The binder, a nanobody, covers a patch of strands on a JAB domain-containing protein from Pediococcus. The patch is rich in nonpolar side chains and bordered by loops carrying polar and charged ones.

Target sequence: MHLHKIFYALIKNEVIYKQELFAGIISTMAVEPFQIIQTAVLVNTPRIIIAHNHPSGRFDEPSQNDITFTQNLNKILKMVGIELIDSIIVSPNSYYSLADNRLLSE

Starting binder: QVQLQESGGGLVQPGGSLRLSCSASGSSISRYRMGWYRQALGKQRELVANISRGGVTNYIDSVKGRFTISRDNAKNMVYLQMNSLKPEDTAVYFCNALQILLYDELILYNYWGQGTQVTVSS

Predicted structure:
Amino acid sequence: MHLHKIFYALIKNEVIYKQELFAGIISTMAVEPFQIIQTAVLVNTPRIIIAHNHPSGRFDEPSQNDITFTQNLNKILKMVGIELIDSIIVSPNSYYSLADNRLLSE
Amino acid sequence: QVQLQESGGGLVQPGGSLRLSCSASGSSISRYRMGWYRQALGKQRELVANISRGGVTNYIDSVKGRFTISRDNAKNMVYLQMNSLKPEDTAVYFCNALQILLYDELILYNYWGQGTQVTVSS
């Protein structure tokens, strides 16, 4: 299973832009917060959703690394006036919303 | 399809309080993340607060401790209690209903009310 991280840009909570930021098979590769912030600024969006999967597809719950990454990203986005609407972990038949589980902020 | 109607806006002095209401029709709000956004003159619409299907709340820093969002799924209502109002809270306030589904593709069910004016004058 390939690792995917997808960026969605929104105006008035409607998707205006979608980009796959990473697709690969190496478990140690990660999209840096900079790439997400850069994309959001270049698109000039006030709102984003990010999504990714786990390599096995058996773990749709976030790892501690997922939580830490998301919370740090959200802090930075708040500073530049961009809303992180959600970070979503996708599995074949379900998804996990970090926002619905109070995980976007410390 | 959900239709949203805000009420409870008005003119208030600094330090005062208002309670905004959002009445939903067409379908139940039980499956939606509900939110309040505001738009001041000449600015982009910004999040104020939201509340998940399960009642998890989130607030922007400038309103924490002053504003309280709540939902009553049985009555199909969402509320924003606004205390200790400041001139910078002056804006049109919008109710939002959002459902995000992501399996093979992103699907958004996204609905807005027409807005209610809140003016805090000194």

Structures and outcomes here are all computed, with nothing measured. Numbering runs sequentially along each chain and follows no antibody scheme. Each step is compared with the reference, the best design so far.

## Step 1: position 96

The variant with N to K at position 96 shows sharply reduced predicted binding. Binder N96, at the base of CDR3, only grazes target N13, yet with lysine no reliable complex emerges. So faint a contact does not explain the loss.

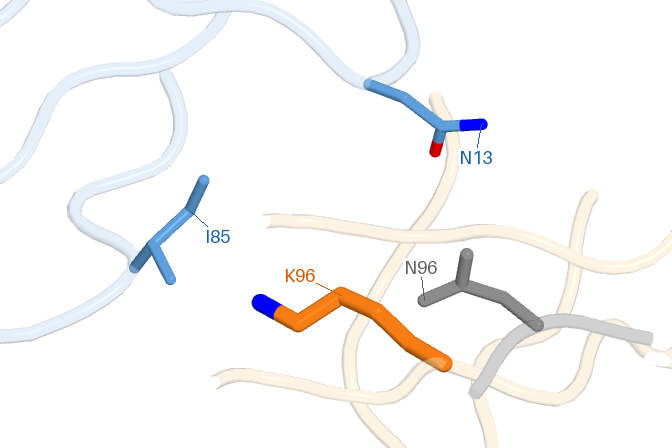
N to K at position 96 near target N13 and I85, with the old side chain gray, the new one orange and target residues blue. Only one of the repeated predictions is pictured each time, with dashes for its possible hydrogen bonds; a bond that most other predictions lack is treated as absent in the text.

## Step 2: positions 100 and 110

With I to D at position 100 and N to I at 110, binding is expected to fall steeply. In the reference, binder I100 packs against target I49 and I88 and its backbone hydrogen-bonds to Y95, while binder N110 bonds to the target K12 backbone. The variant has no dependable placement, plausibly because a charge enters a nonpolar patch.

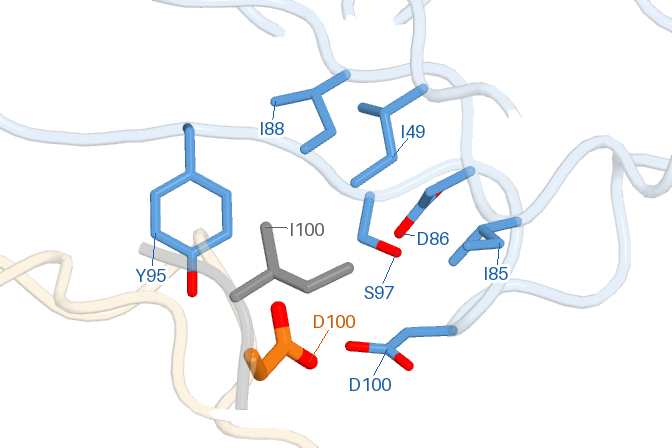
I to D at position 100, overlaid on the earlier pose, near target I49, I88 and Y95.

## Step 3: position 52

Given S to I at position 52, the modelled hold stays about the same. Both side chains rest on target D100 from CDR2, so the extra bulk finds no new partner. Binder L108 also loses target V15. The reference stands.

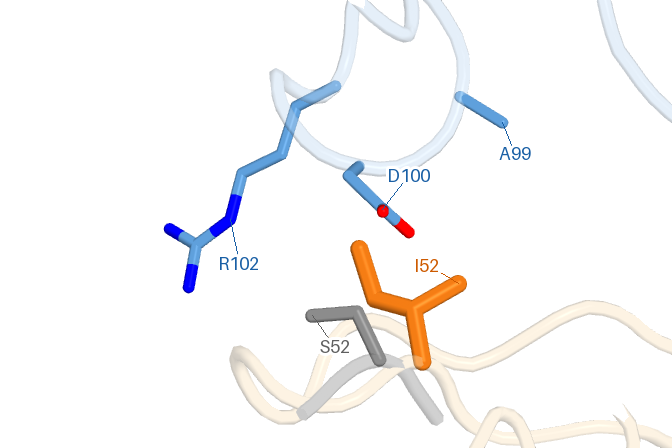
S to I at position 52 near target A99, D100 and R102.

## Step 4: positions 52, 56 and 100

Swapping S to G at position 52, V to Y at 56 and I to N at 100 greatly reduces predicted binding. The first two originally lie against target D100 and R102. The variant's pose is unresolved; asparagine may suit the target's isoleucines poorly, but the swaps cannot be separated.

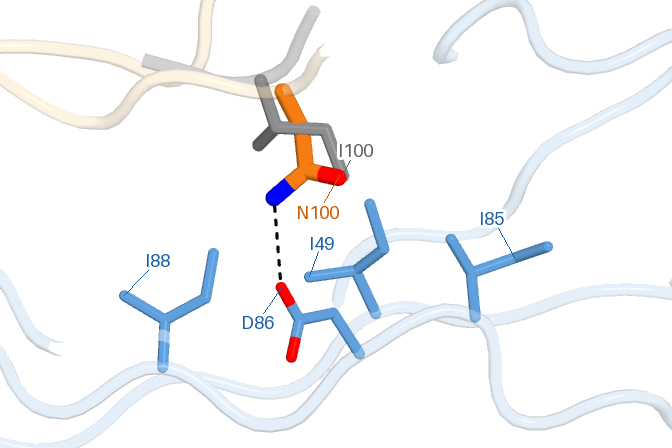
I to N at position 100 near target I49, I85, D86 and I88.

## Step 5: positions 102 and 110

With L to S at position 102 and N to S at 110, binding is expected to drop heavily. Binder L102 covers target I88 and V90, and binder N110 reaches K12 and N13. Serines may be too short for these sites, though the model settles on no arrangement to check.

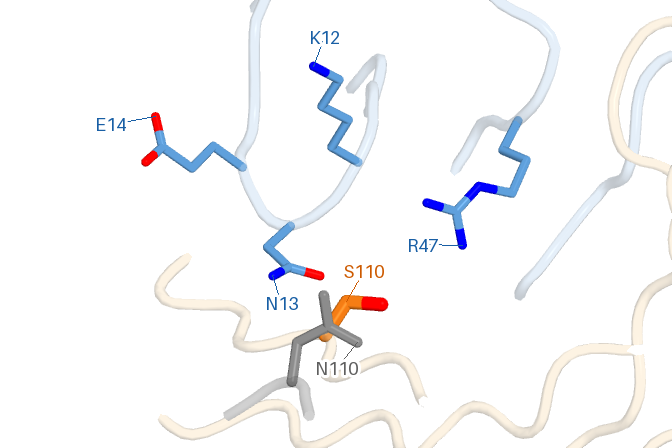
N to S at position 110 near target K12, N13 and R47.

## Step 6: position 33

Given R to P at position 33, the predicted hold loosens drastically, leaving no credible pose. Binder R33 in CDR1 forms salt bridges with target D86 and D100 and bonds to the I85 backbone. Proline can do neither, which likely removes an anchor, and it may also distort the binder's backbone.

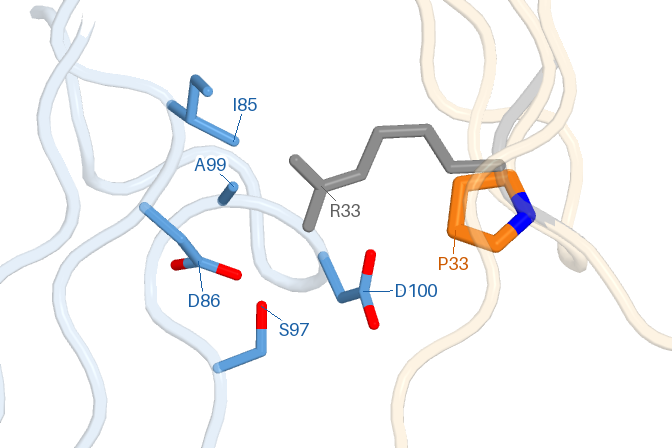
R to P at position 33, overlaid on the earlier pose, near target I85, D86 and D100.

## Step 7: positions 55 and 100

The variant with G to R at position 55 and I to N at 100 shows far weaker predicted binding and cannot be placed reliably. Binder G55 has no lasting target contact, so suspicion falls on the lost packing of binder I100, although replacing glycine could also strain CDR2.

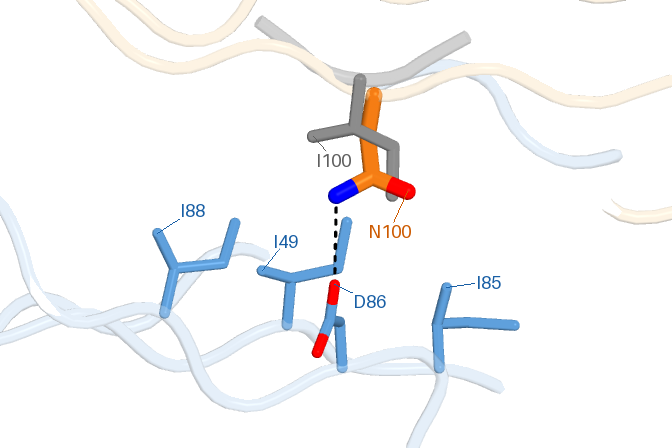
I to N at position 100 beside target I49 and I88.

## Step 8: positions 98 and 103

With L to I at position 98 and Y to L at 103, binding is expected to decrease. In the reference's CDR3, L98 brushes target I85 and Y103 lies along target N93, S94 and Y95. Losing that ring or adding a branch near the backbone could be responsible; the variant's pose is too uncertain to tell.

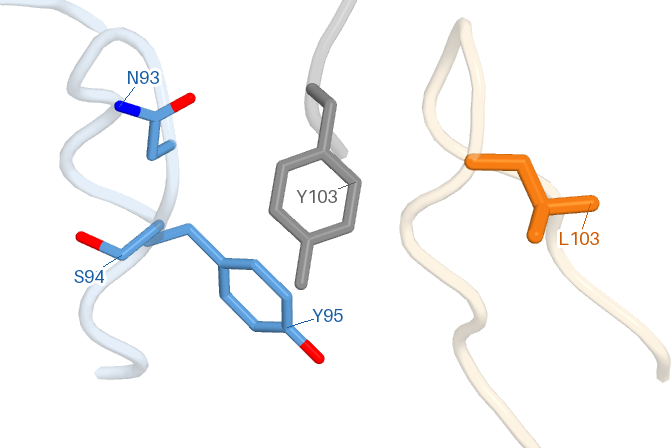
Y to L at position 103, overlaid on the earlier pose, near target N93, S94 and Y95.

## Step 9: positions 57 and 108

Given T to I at position 57 and L to I at 108, the predicted hold tightens. Binder residue 57 skims target R102 either way, while residue 108 trades target V15 for I11 and I49, perhaps a snugger nonpolar fit. Binder V56 gains target D100, and the binder L106 backbone bonds to K18. Both swaps enter the reference.

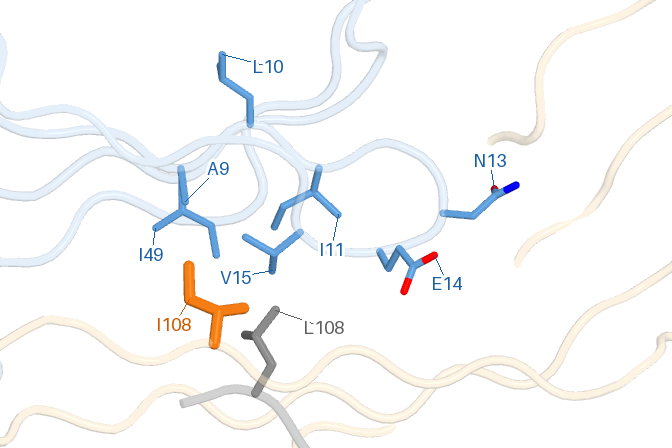
L to I at position 108 near target I11, V15 and I49.

## Step 10: position 102

The variant with L to N at position 102 shows improved predicted binding and becomes the reference. Leucine leans on target V90, whereas asparagine hydrogen-bonds to the target S91 and S94 backbones. An amide of this length seems suited to that strand turn. Binder L106 gains packing on target Y8 and I88, although some contacts lapse, including binder I100 with I49.

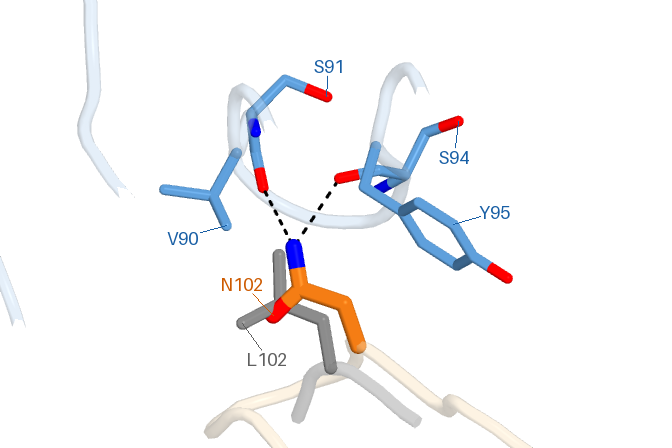
L to N at position 102 near target V90, S91 and S94.

## Step 11: positions 100, 110 and 111

With I to E at position 100, N to R at 110 and Y to W at 111, binding is expected to decline sharply. No trustworthy complex results. Glutamate would face target I88 and Y95, and arginine might repel target R47. Binder Y111 has only a glancing contact with N13 to lose.

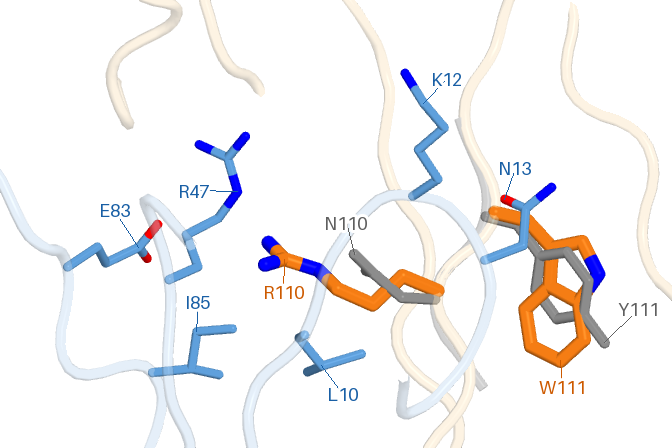
N to R at position 110 and Y to W at 111, overlaid on the earlier pose, near target K12, N13 and R47.

## Step 12: positions 98, 106 and 110

Given L to A at position 98, L to Q at 106 and N to D at 110, the modelled hold loosens greatly and the pose becomes uncertain. Binder L106 packs on target Y8 and I88, where glutamine is probably too polar, but any of the swaps could contribute.

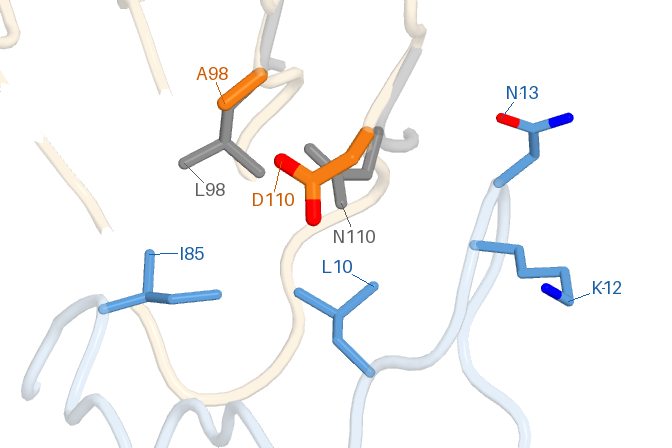
N to D at position 110 and L to A at 98, overlaid on the earlier pose, near target L10, K12, N13 and I85.

## Step 13: position 52

The variant with S to Y at position 52 shows reduced predicted binding. Serine now hardly reaches target D100, while tyrosine packs on both A99 and D100. The added contact does not explain the decline; the ring may be too large here.

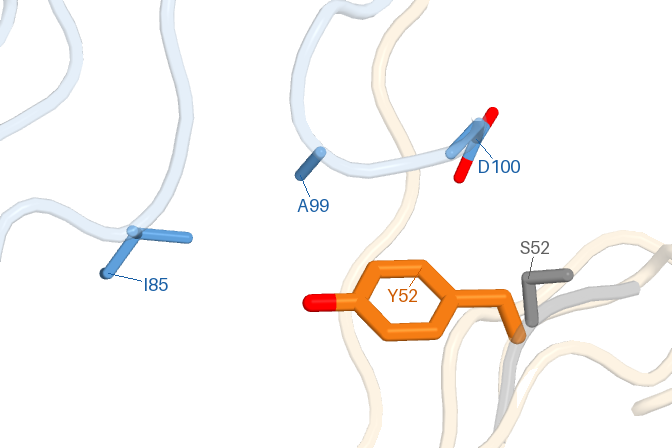
S to Y at position 52 near target I85, A99 and D100.

## Step 14: positions 100, 108 and 111

With I to V at position 100, I to A at 108 and Y to R at 111, binding is expected to fall far, with no settled pose. Binder I108 by now contacts target Y8, L10, V15 and I49. Shortening both isoleucines probably leaves this nonpolar surface underfilled, though the arginine may matter too.

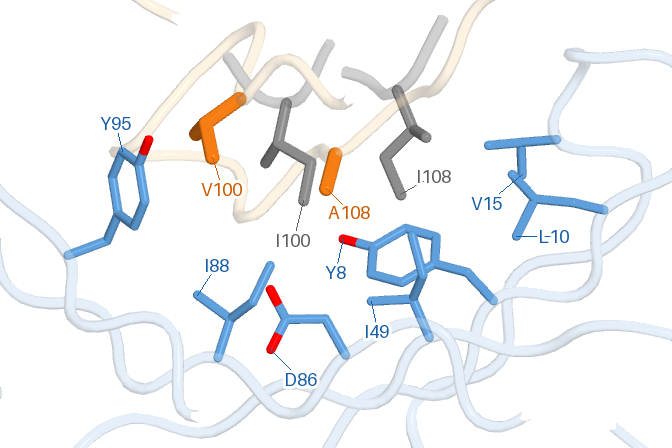
I to A at position 108 and I to V at 100 near target L10, I49, I88 and Y95.

## Step 15: positions 103, 104 and 110

Given Y to N at position 103, D to G at 104 and N to D at 110, the predicted hold tightens. Binder residue 103 is marginal before and after. Residue 104, previously without a steady partner, makes backbone hydrogen bonds to target P92 and N93, perhaps through glycine's flexibility. Binder D110 exchanges the K12 bond for a salt bridge with target R47, which binder Y37 and W112 now also engage.

The swaps share the credit and all join the reference. Aspartate at 110 is therefore unlikely to explain step 12 alone.

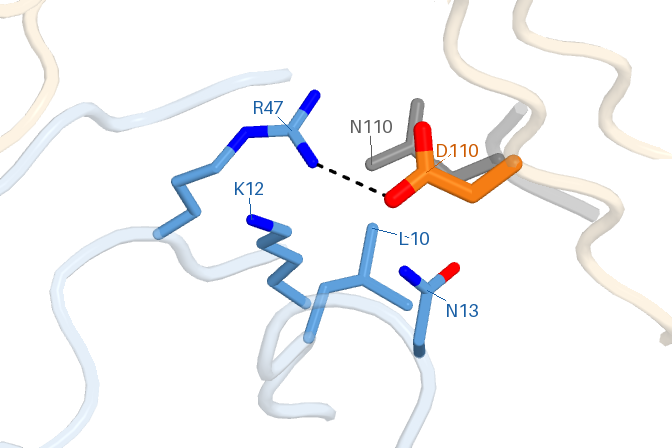
N to D at position 110 near target K12, N13 and R47.

## Step 16: positions 52, 102 and 103

The variant with S to G at position 52, N to A at 102 and N to L at 103 shows weaker predicted binding. Binder residues 52 and 103 lose their faint contacts. Alanine packs on target Y95 but cannot keep the bonds to S91 and S94, and binder G104 releases P92. These losses probably outweigh a new bond from binder R53 to Y95.

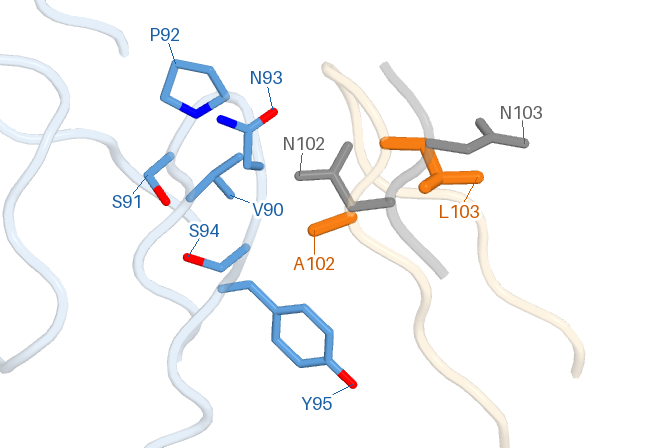
N to A at position 102 and N to L at 103 near target S91, P92, S94 and Y95.

## Step 17: positions 52 and 53

With S to A at position 52 and R to H at 53, binding is expected to stay roughly level. Alanine rests on target D100, and histidine gives up arginine's light touch on target Y95. Both contacts appear peripheral, and the reference is unchanged.

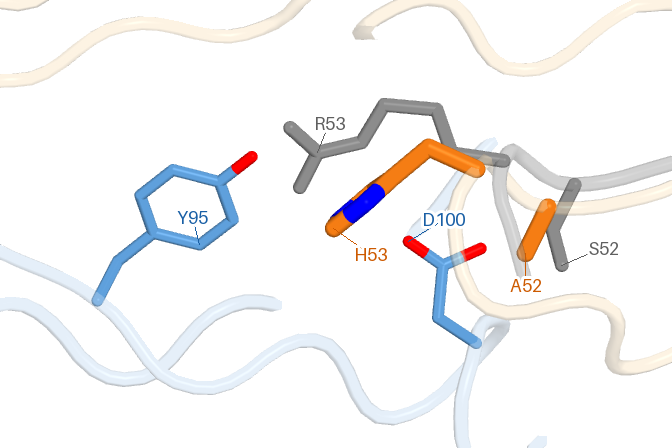
S to A at position 52 and R to H at 53 near target Y95 and D100.

## What the predictions favor

The best design comes from step 15 and carries the swaps of steps 9, 10 and 15. Its predicted binding is far better than the start's, with moderate confidence in the interface.

Final binder: QVQLQESGGGLVQPGGSLRLSCSASGSSISRYRMGWYRQALGKQRELVANISRGGVINYIDSVKGRFTISRDNAKNMVYLQMNSLKPEDTAVYFCNALQILNNGELIIYDYWGQGTQVTVSS

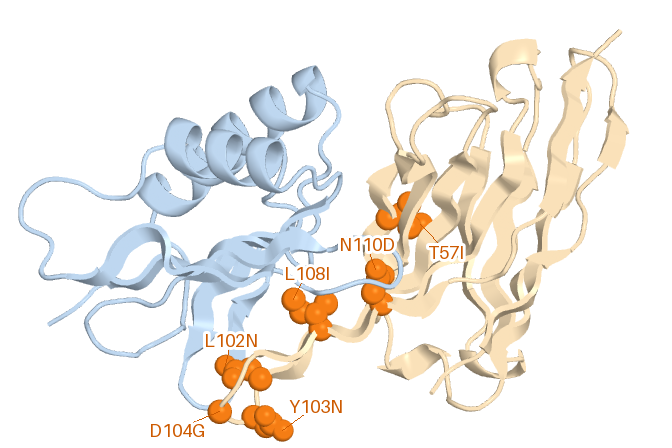
The final complex, with the target pale blue, the binder pale orange and side chains that differ from the start as orange spheres.

The predictions favor a nonpolar center, with binder I100, L106 and I108 covering target Y8, L10, I49, I88, V90 and Y95. Around it they favor matched polar groups: binder R33 against target D86 and D100, D110 against target R47, Y37 against target R47 and E83, and N102 and G104 bonding to the target's S91 to S94 turn. Only positions 33 and 102 among these have support from single swaps.

The swaps to avoid are lysine at binder position 96, proline at 33 and tyrosine at 52. Polar or shorter side chains at 100, 106 and 108 also look unfavorable, though they appear only alongside other swaps.